Researcher: How does a minibinder grip a site where hydrophobic strand faces lie beside exposed backbone and acidic loops? The target is a bacterial cupin type-2 domain-containing protein.

The target sequence is: MKSLVNGSLEGYQIKIAKFKDEFIWHTHEKEDEFFLVISGRVDLHVKQNGKVEVFTLNDGEGLVVPQGIEHMPVSKGISNVLLFEPATTLNTGNVINEMTVEEIEKI

The starting binder is: QPRPRNRVAYFALPIAEEIAAGDPDVSVSVRKGPDGGLFFLQRVRSKDRAKLRAIARLFERLLEARL

A model of the two together, with the target as the first chain:
């Protein structure tokens, strides 16, 4: 039994990331992304057709953002967030920067 | 009809529904997004921080078991 497939064509990963402050607006063109707050608070801004909806997620709450949907997580303080997504997904999507603290752990 | 096995919700939504079925404080809502995508949202109606973290950890464990 494999609990995690990393780097495979069909693999998915569970990642734990620390969020602080505003991240950037970004899009995962080919990947869904599941956010589950383990501790803290994340206001997940989602943009569709030029309109923004904000989902406030506290401990134990989660949201799936479908592929192609532009979004920006904003953390009040430091939040620990579980991410579930295909193994090939970059945490910043189509943008690379140094503003995100990322910790990738094998499961 | 083909299942979209590359969609995260295929794995995560059944877990959230199972948790909600066992716990009246947990709810799951689903909304269709564009291009056949799916928003789903898990909410927890409790201020008990130990319970909140236990729900998050249970989700993680159930997800791991399916990978």
């Amino acid at each position: 039994m494999k609990s995690l497939v990393n780097g495979s064509l069909e693999g998915y990963q569970i990642k734990i990331a620390k969020f602080k402050d505003e991240f950037i607006w970004h899009t995962h063109e080919k990947e869904d992304e599941f956010f589950l707050v383990i501790s803290g608070r994340v206001d997940l801004h989602v943009k569709q057709n030029g309109k923004v909806e904000v989902f406030t997620l506290n401990d134990g709450e989660g949201l799936v953002v479908p592929q192609g949907i532009e979004h920006m997580p904003v953390s009040k303080g430091i939040s620990n967030v579980l991410l579930f997504e295909p193994a090939t997904t970059l945490n910043t999507g189509n943008v690379i920067n140094e503003m995100t603290v990322e910790e990738i752990e094998k499961i | 009809q083909p299942r979209p096995r590359n969609r995260v919700a295929y794995f995560a939504l059944p877990i959230a529904e199972e948790i909600a079925a066992g716990d009246p404080d947990v709810s799951v809502s689903v909304r269709k997004g564009p291009d056949g995508g799916l928003f789903f949202l898990q909410r927890v109606r409790s201020k008990d921080r130990a319970k909140l973290r236990a729900i998050a950890r249970l989700f993680e464990r159930l997800l791991e078991a399916r990978l």

Modeller: It has to cover the nonpolar surface while giving polar groups partners. The binder's second strand pairs with the backbone of target G62 and V64, its helices cover the face around target F34 and F84, and its arginines meet acidic side chains. All structures and outcomes here are computed, not measured. Each mutant is made from, and compared with, the best design so far, the incumbent.

Researcher: Take F39N/Q42R, in the second strand. F39 rests against target V46, Q48, P66 and I69, while Q42 hydrogen-bonds to the backbone of target G60 and G62.

Modeller: This mutant ranks far lower, and the model cannot place it reliably. Losing aromatic packing or disturbing the glutamine's hydrogen bonding could each be responsible.

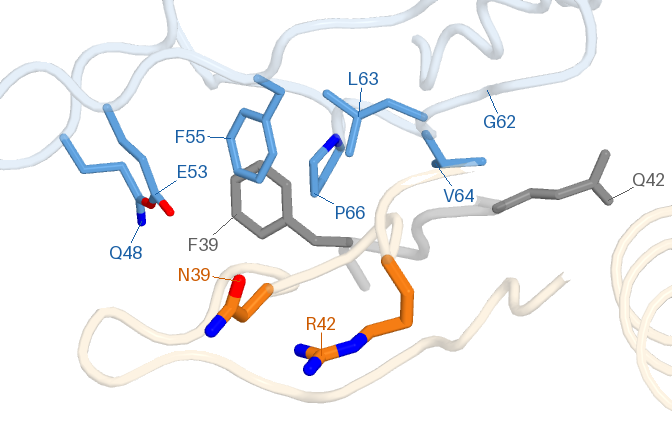
F39N/Q42R laid onto the earlier pose near target Q48, F55, G62 and P66, with old side chains gray, new ones orange and target residues blue. Only one of the repeated predictions is pictured each time, with dashes for its possible hydrogen bonds; the text follows the consensus of the predictions, so the two can differ.

Researcher: What about F40V? In the same strand, F40 contacts target F34 and V64 and pairs with the latter's backbone.

Modeller: It is predicted to strengthen binding greatly, and the mutant becomes the incumbent. V40 keeps the backbone bond and packing with target V64 but leaves target F34, and binder E64 loses target I14. Valine favors strands and may fit where the ring is crowded.

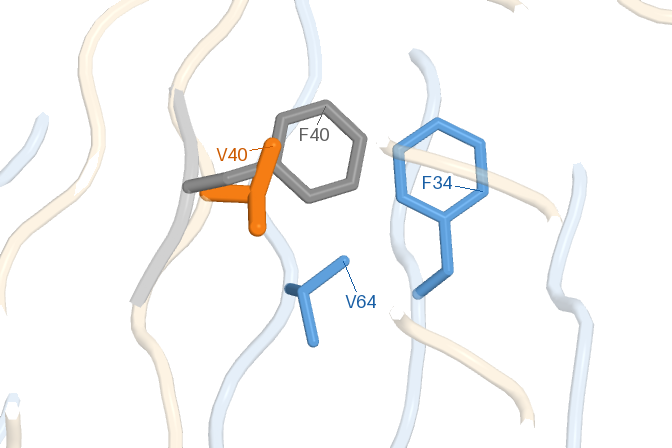
F40V beside target F34 and V64.

Researcher: How does L41F/F59L fare? L41, in the second strand, lies on target F55 and L63; F59, in the second helix, lies on target F34 and L36.

Modeller: It is far less likely to bind, by the model. No dependable pose emerges, and with both hydrophobic patches altered, this mutant alone cannot assign the blame.

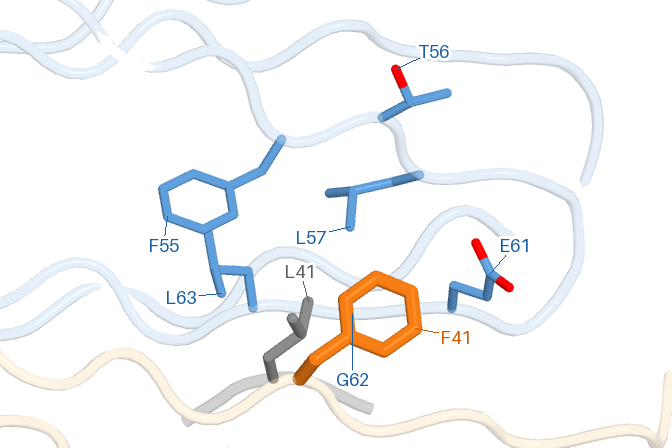
L41F with target F55, L57 and L63.

Researcher: And F39M, replacing the ring that meets target V46, Q48, P66 and I69?

Modeller: Predicted binding is about the same, so the incumbent stays. M39 keeps target P66 and otherwise shifts to target F55 and L63, while binder R53 gains target S39. A flexible hydrophobic chain apparently finds comparable packing.

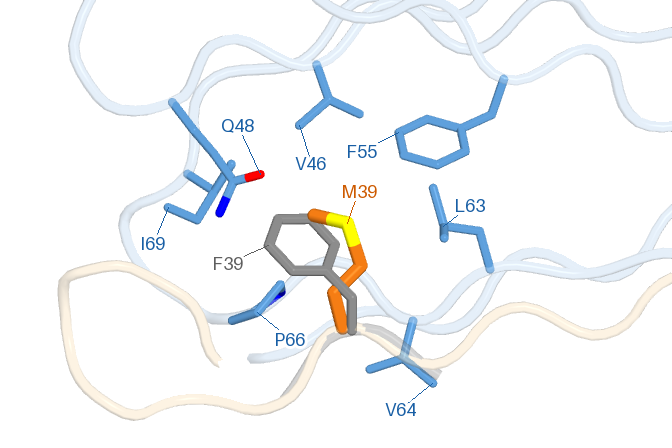
F39M among target V46, Q48, F55, L63, P66 and I69.

Researcher: Binder L63, in the second helix, touches target I14 and F84. What does L63M do?

Modeller: It is predicted to weaken binding. Methionine keeps both partners and adds target F34, so the contacts do not explain the loss. Leucine's branched, less flexible shape may simply fit better.

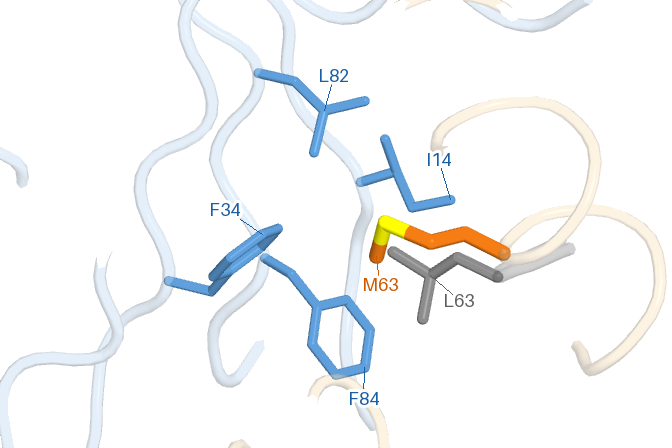
L63M near target I14, F34 and F84.

Researcher: Consider R7K/Q42V. R7, in the first helix, grazes target Y12, and Q42 bonds to the backbone of target G60 and G62.

Modeller: The pair ranks lower. K7 only brushes target Y12 and D32. V42 keeps the backbone pairing with target G62 and packs there, but loses the bond to target G60; binder R57 gains target I107. The missing bond is a plausible cause, though neither substitution is isolated.

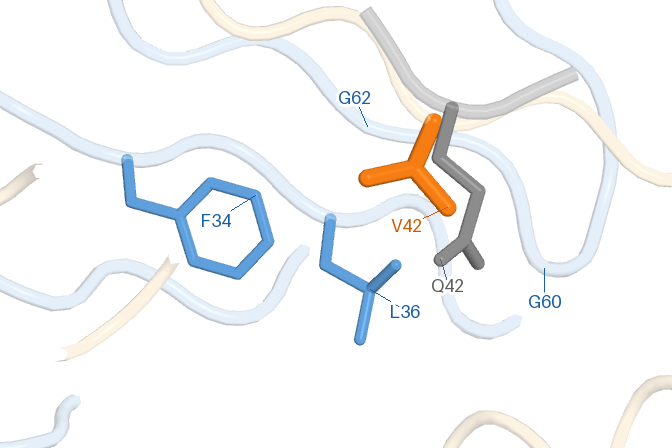
Q42V with target F34, L36, G60 and G62.

Researcher: What happens with F59I, where the binder's ring covers target F34 and L36?

Modeller: The ranking is essentially unchanged, and the incumbent keeps F59. Isoleucine reaches the same partners, suggesting that aromaticity is dispensable. Elsewhere, binder L63 trades target I14 for F34, binder E64 regains target I14, and binder V44 loses target G60.

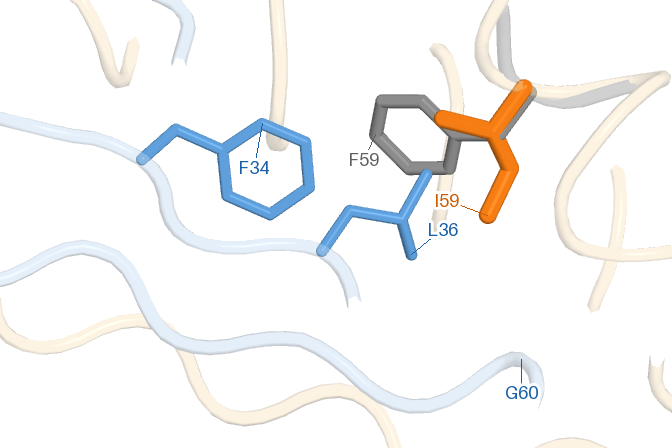
F59I against target F34 and L36.

Researcher: R43, in the second strand, forms a salt bridge with target E61 and a hydrogen bond to the backbone of target T56. What about R43N?

Modeller: The mutant is predicted to bind far worse and has no trustworthy pose. Asparagine is neutral and much shorter, so it probably cannot replace either interaction.

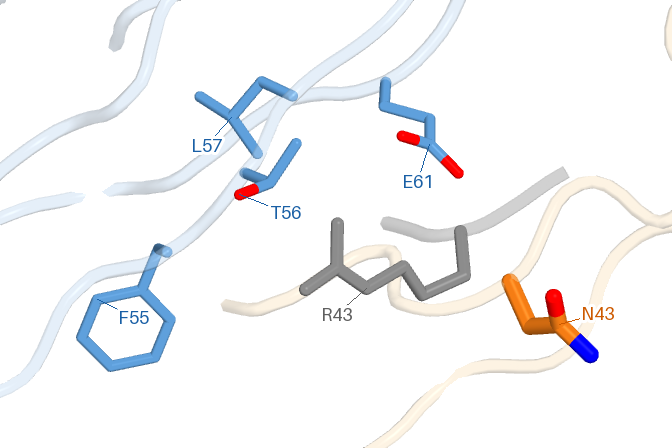
R43N laid onto the earlier pose near target T56 and E61.

Researcher: And Q42K alone, at the glutamine that bonds to target G60 and G62?

Modeller: It is predicted to diminish binding sharply, and the model finds no convincing placement. Lysine replaces a neutral amide with a charge that may be costly to bury beside the paired strands. The arginine in F39N/Q42R could face the same problem.

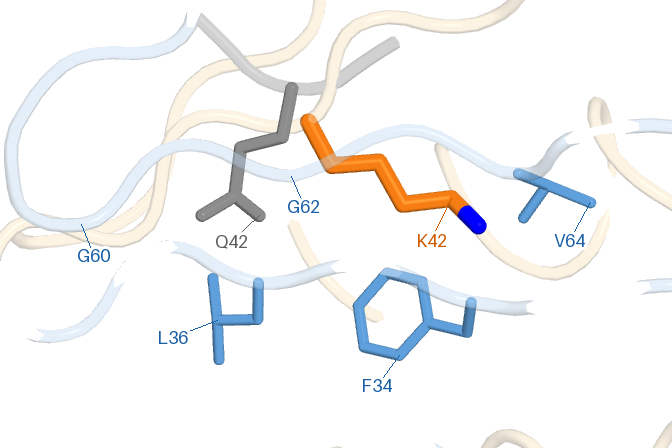
Q42K near target F34, L36, G60 and G62.

Researcher: Suppose L63Y puts a ring where the binder's leucine meets target I14 and F84.

Modeller: That ranks lower. Y63 retains both partners, but binder F11 loses target F84, and binder L67 loses target I14 and F84. The larger side chain seems to displace its neighbors from a shared patch.

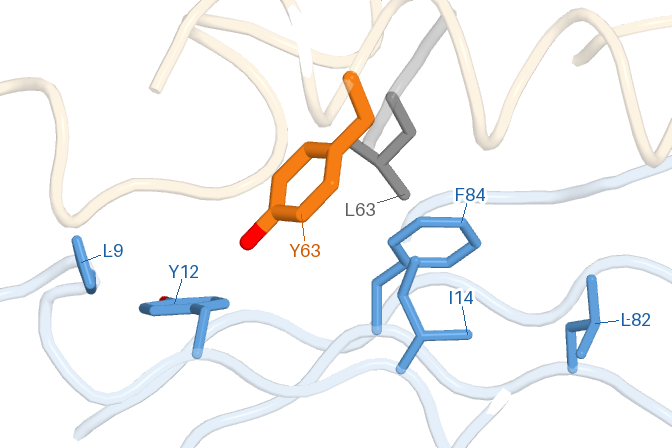
L63Y with target Y12, I14 and F84.

Researcher: What does F59L do by itself, at the position over target F34 and L36?

Modeller: By the model, the mutant is much less likely to bind, with no reliable pose. This substitution could therefore account for the L41F/F59L result, leaving L41F unresolved. Since isoleucine is tolerated and is the same size as leucine, shape may matter, but no contacts show how.

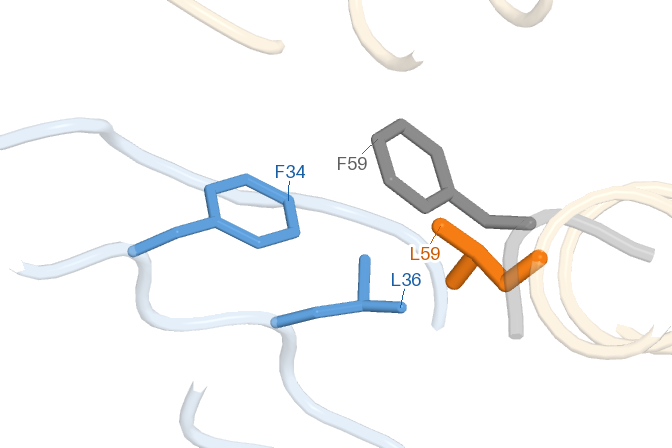
F59L laid onto the earlier pose beside target F34 and L36.

Researcher: V8, in the first helix, nestles among target Y12, D32, F34, V64 and F84. How does V8H compare?

Modeller: It ranks far lower. Histidine adds hydrogen bonds with target D32 and F84 and touches target E33, but gives up target F34. Those bonds probably cannot repay the cost of putting a larger, polar ring in a mostly hydrophobic hollow.

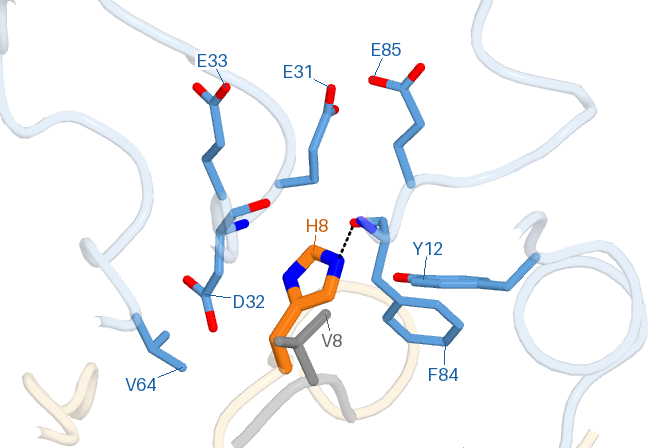
V8H among target Y12, D32, E33, V64 and F84.

Researcher: G33, in the binder's first strand, has no consistent contact with the target. What about G33L?

Modeller: It is predicted to boost binding and joins F40V in the incumbent. L33 lies against target P66 and I69, taking over the latter from binder P34. Binder V8 also gains target E33, and binder F39 gains target V65. Leucine likely covers nonpolar surface that glycine cannot reach.

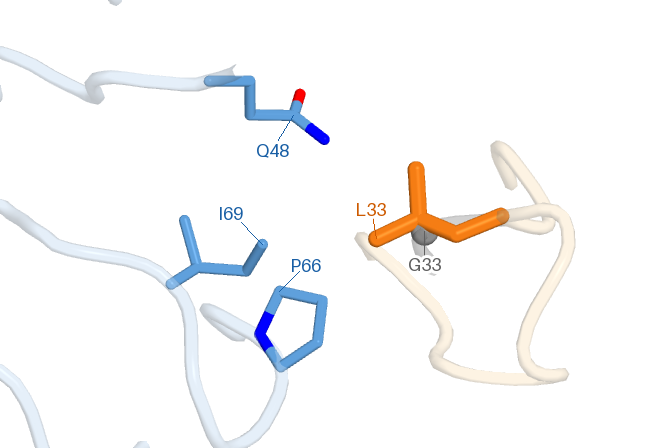
G33L beside target Q48, P66 and I69.

Researcher: Take V44H/A56W. V44, in the second strand, contacts target G60 and E61, bonding to the latter through its backbone. A56, in the second helix, touches target I38.

Modeller: This mutant is predicted to bind worse. H44 keeps the bond but loses the packing, while W56 spreads over target I16, I38 and L82. Other contacts rearrange, with binder E60 losing target L82. Lost strand packing or crowding by tryptophan could be the cause.

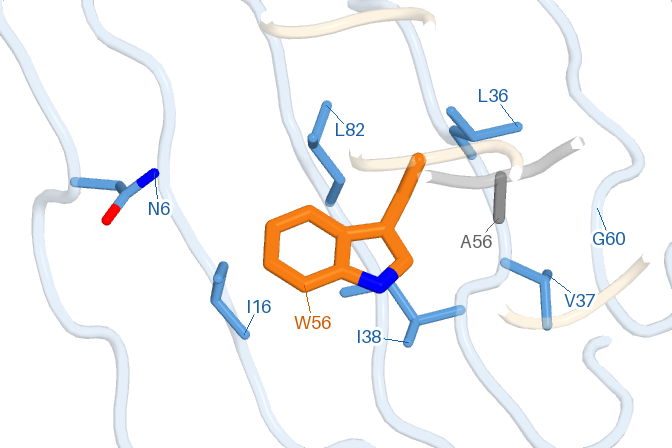
A56W near target I16, I38 and L82.

Researcher: What if L33K replaces the leucine now resting on target P66 and I69?

Modeller: The substitution is predicted to weaken binding. Lysine reaches the same residues, although binder F39 loses target V65. This patch appears to prefer a fully nonpolar partner.

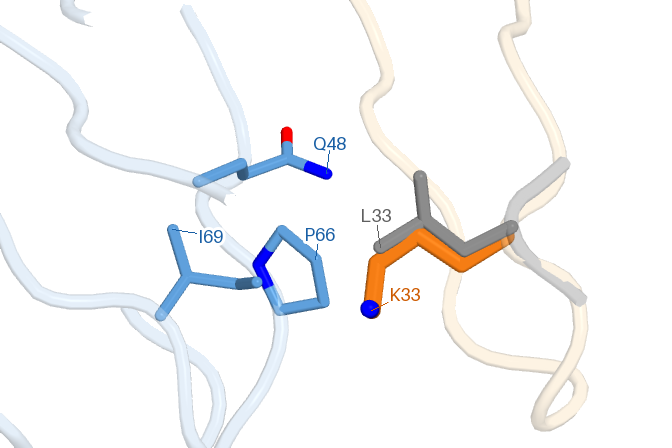
L33K with target Q48, P66 and I69.

Researcher: How does R43N fare now that the incumbent carries L33? The arginine still engages target T56 and E61.

Modeller: Again it ranks far lower. The binder shifts, and N43 only skims target E61, with neither the salt bridge nor the bond to target T56. That supports a need for arginine's reach and charge.

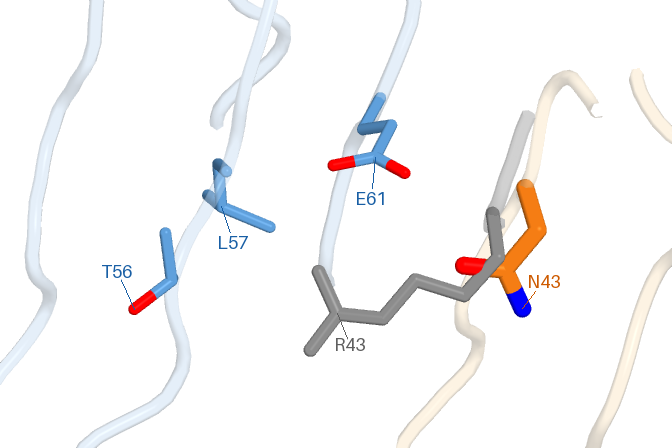
R43N near target T56, L57 and E61.

Researcher: And L38P/A56Y? L38, in the second strand, makes glancing contact with target V64 and P66, while A56 sits against target I38.

Modeller: Together they are predicted to diminish binding greatly. P38 remains peripheral and Y56 touches target L36 and I38, while binder V8 loses target E33 and binder F39 loses target V65. Proline may distort the strand, or tyrosine may wedge the helix outward; their effects cannot be separated.

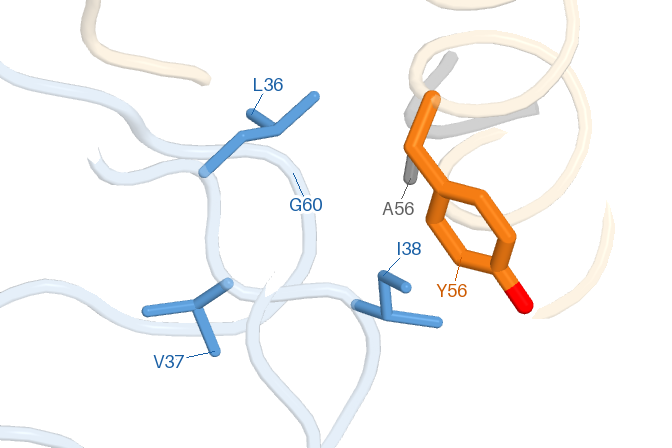
A56Y beside target L36 and I38.

Researcher: What about L41P, at the strand leucine that lies on target F55 and L63?

Modeller: The model makes it far less likely to bind and cannot settle on a pose. Proline lacks a backbone NH and restricts backbone geometry, so it probably disrupts the pairing strand as well as removing leucine's packing.

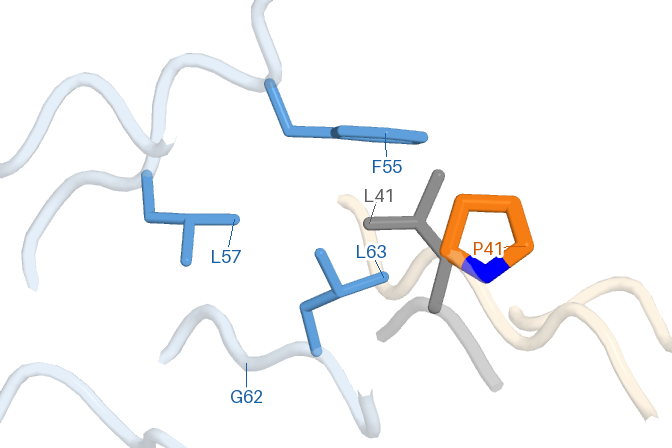
L41P laid onto the earlier pose near target F55 and L63.

Researcher: Consider R3S/L52R. R3, in a loop, has no lasting target contact, and L52, in the second helix, leans on target D59.

Modeller: The mutant is predicted to bind better and becomes the incumbent. S3 also lacks a stable contact. R52 keeps the packing with target D59, hydrogen-bonds to its backbone and forms a salt bridge with target E61. Matching this acidic patch with a positive charge is the likelier explanation, although R3S may contribute.

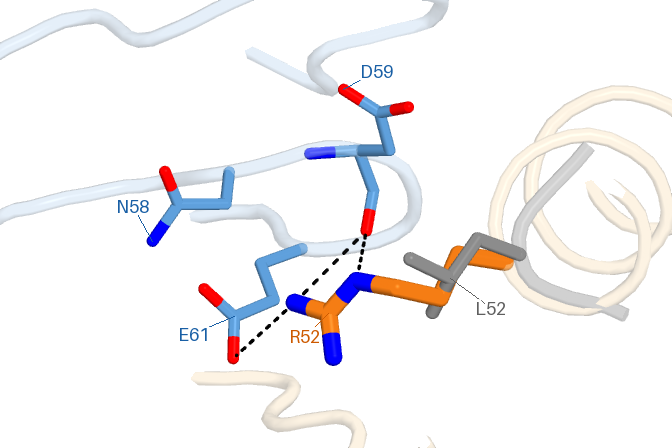
L52R with target N58, D59 and E61.

Researcher: Which design is best overall?

Modeller: The one carrying R3S/G33L/F40V/L52R, which ranks far higher than the start and has a confidently predicted interface.

Its sequence is: QPSPRNRVAYFALPIAEEIAAGDPDVSVSVRKLPDGGLFVLQRVRSKDRAKRRAIARLFERLLEARL

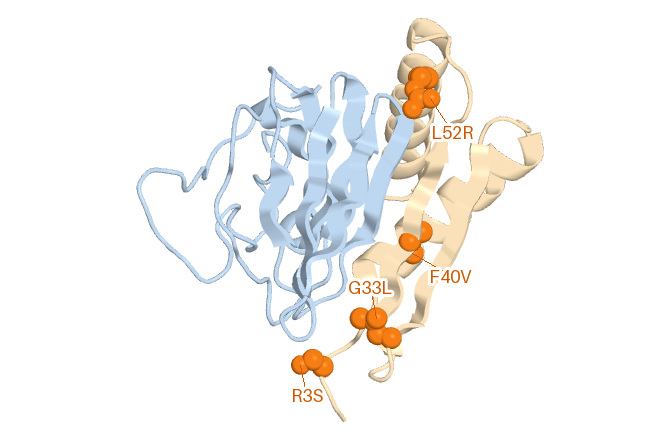
The whole final complex, with the target pale blue, the binder pale orange and side chains that differ from the start as orange spheres.

Researcher: What does this target want from a binder?

Modeller: The predictions favor a regular strand paired with target G62 and V64. Along that binder strand, they favor phenylalanine or methionine at 39, compact valine at 40, leucine at 41, a neutral glutamine at 42 to bond with target G60, and arginine at 43 to reach target T56 and E61. Beside it, binder L33 covers target P66 and I69, and binder R52 appears to suit the acidic patch at target D59 and E61.

Over the target's hydrophobic face, shape seems to matter more than added contacts. The binder's helices do best with valine at 8, phenylalanine or isoleucine at 59, and leucine at 63.

In the binder, the predictions argue against histidine at 8, lysine at 33 or 42, proline at 41, asparagine at 43, leucine at 59, and methionine or tyrosine at 63. Large aromatics at 56 and proline at 38 also look unfavorable, though that evidence comes only from paired substitutions.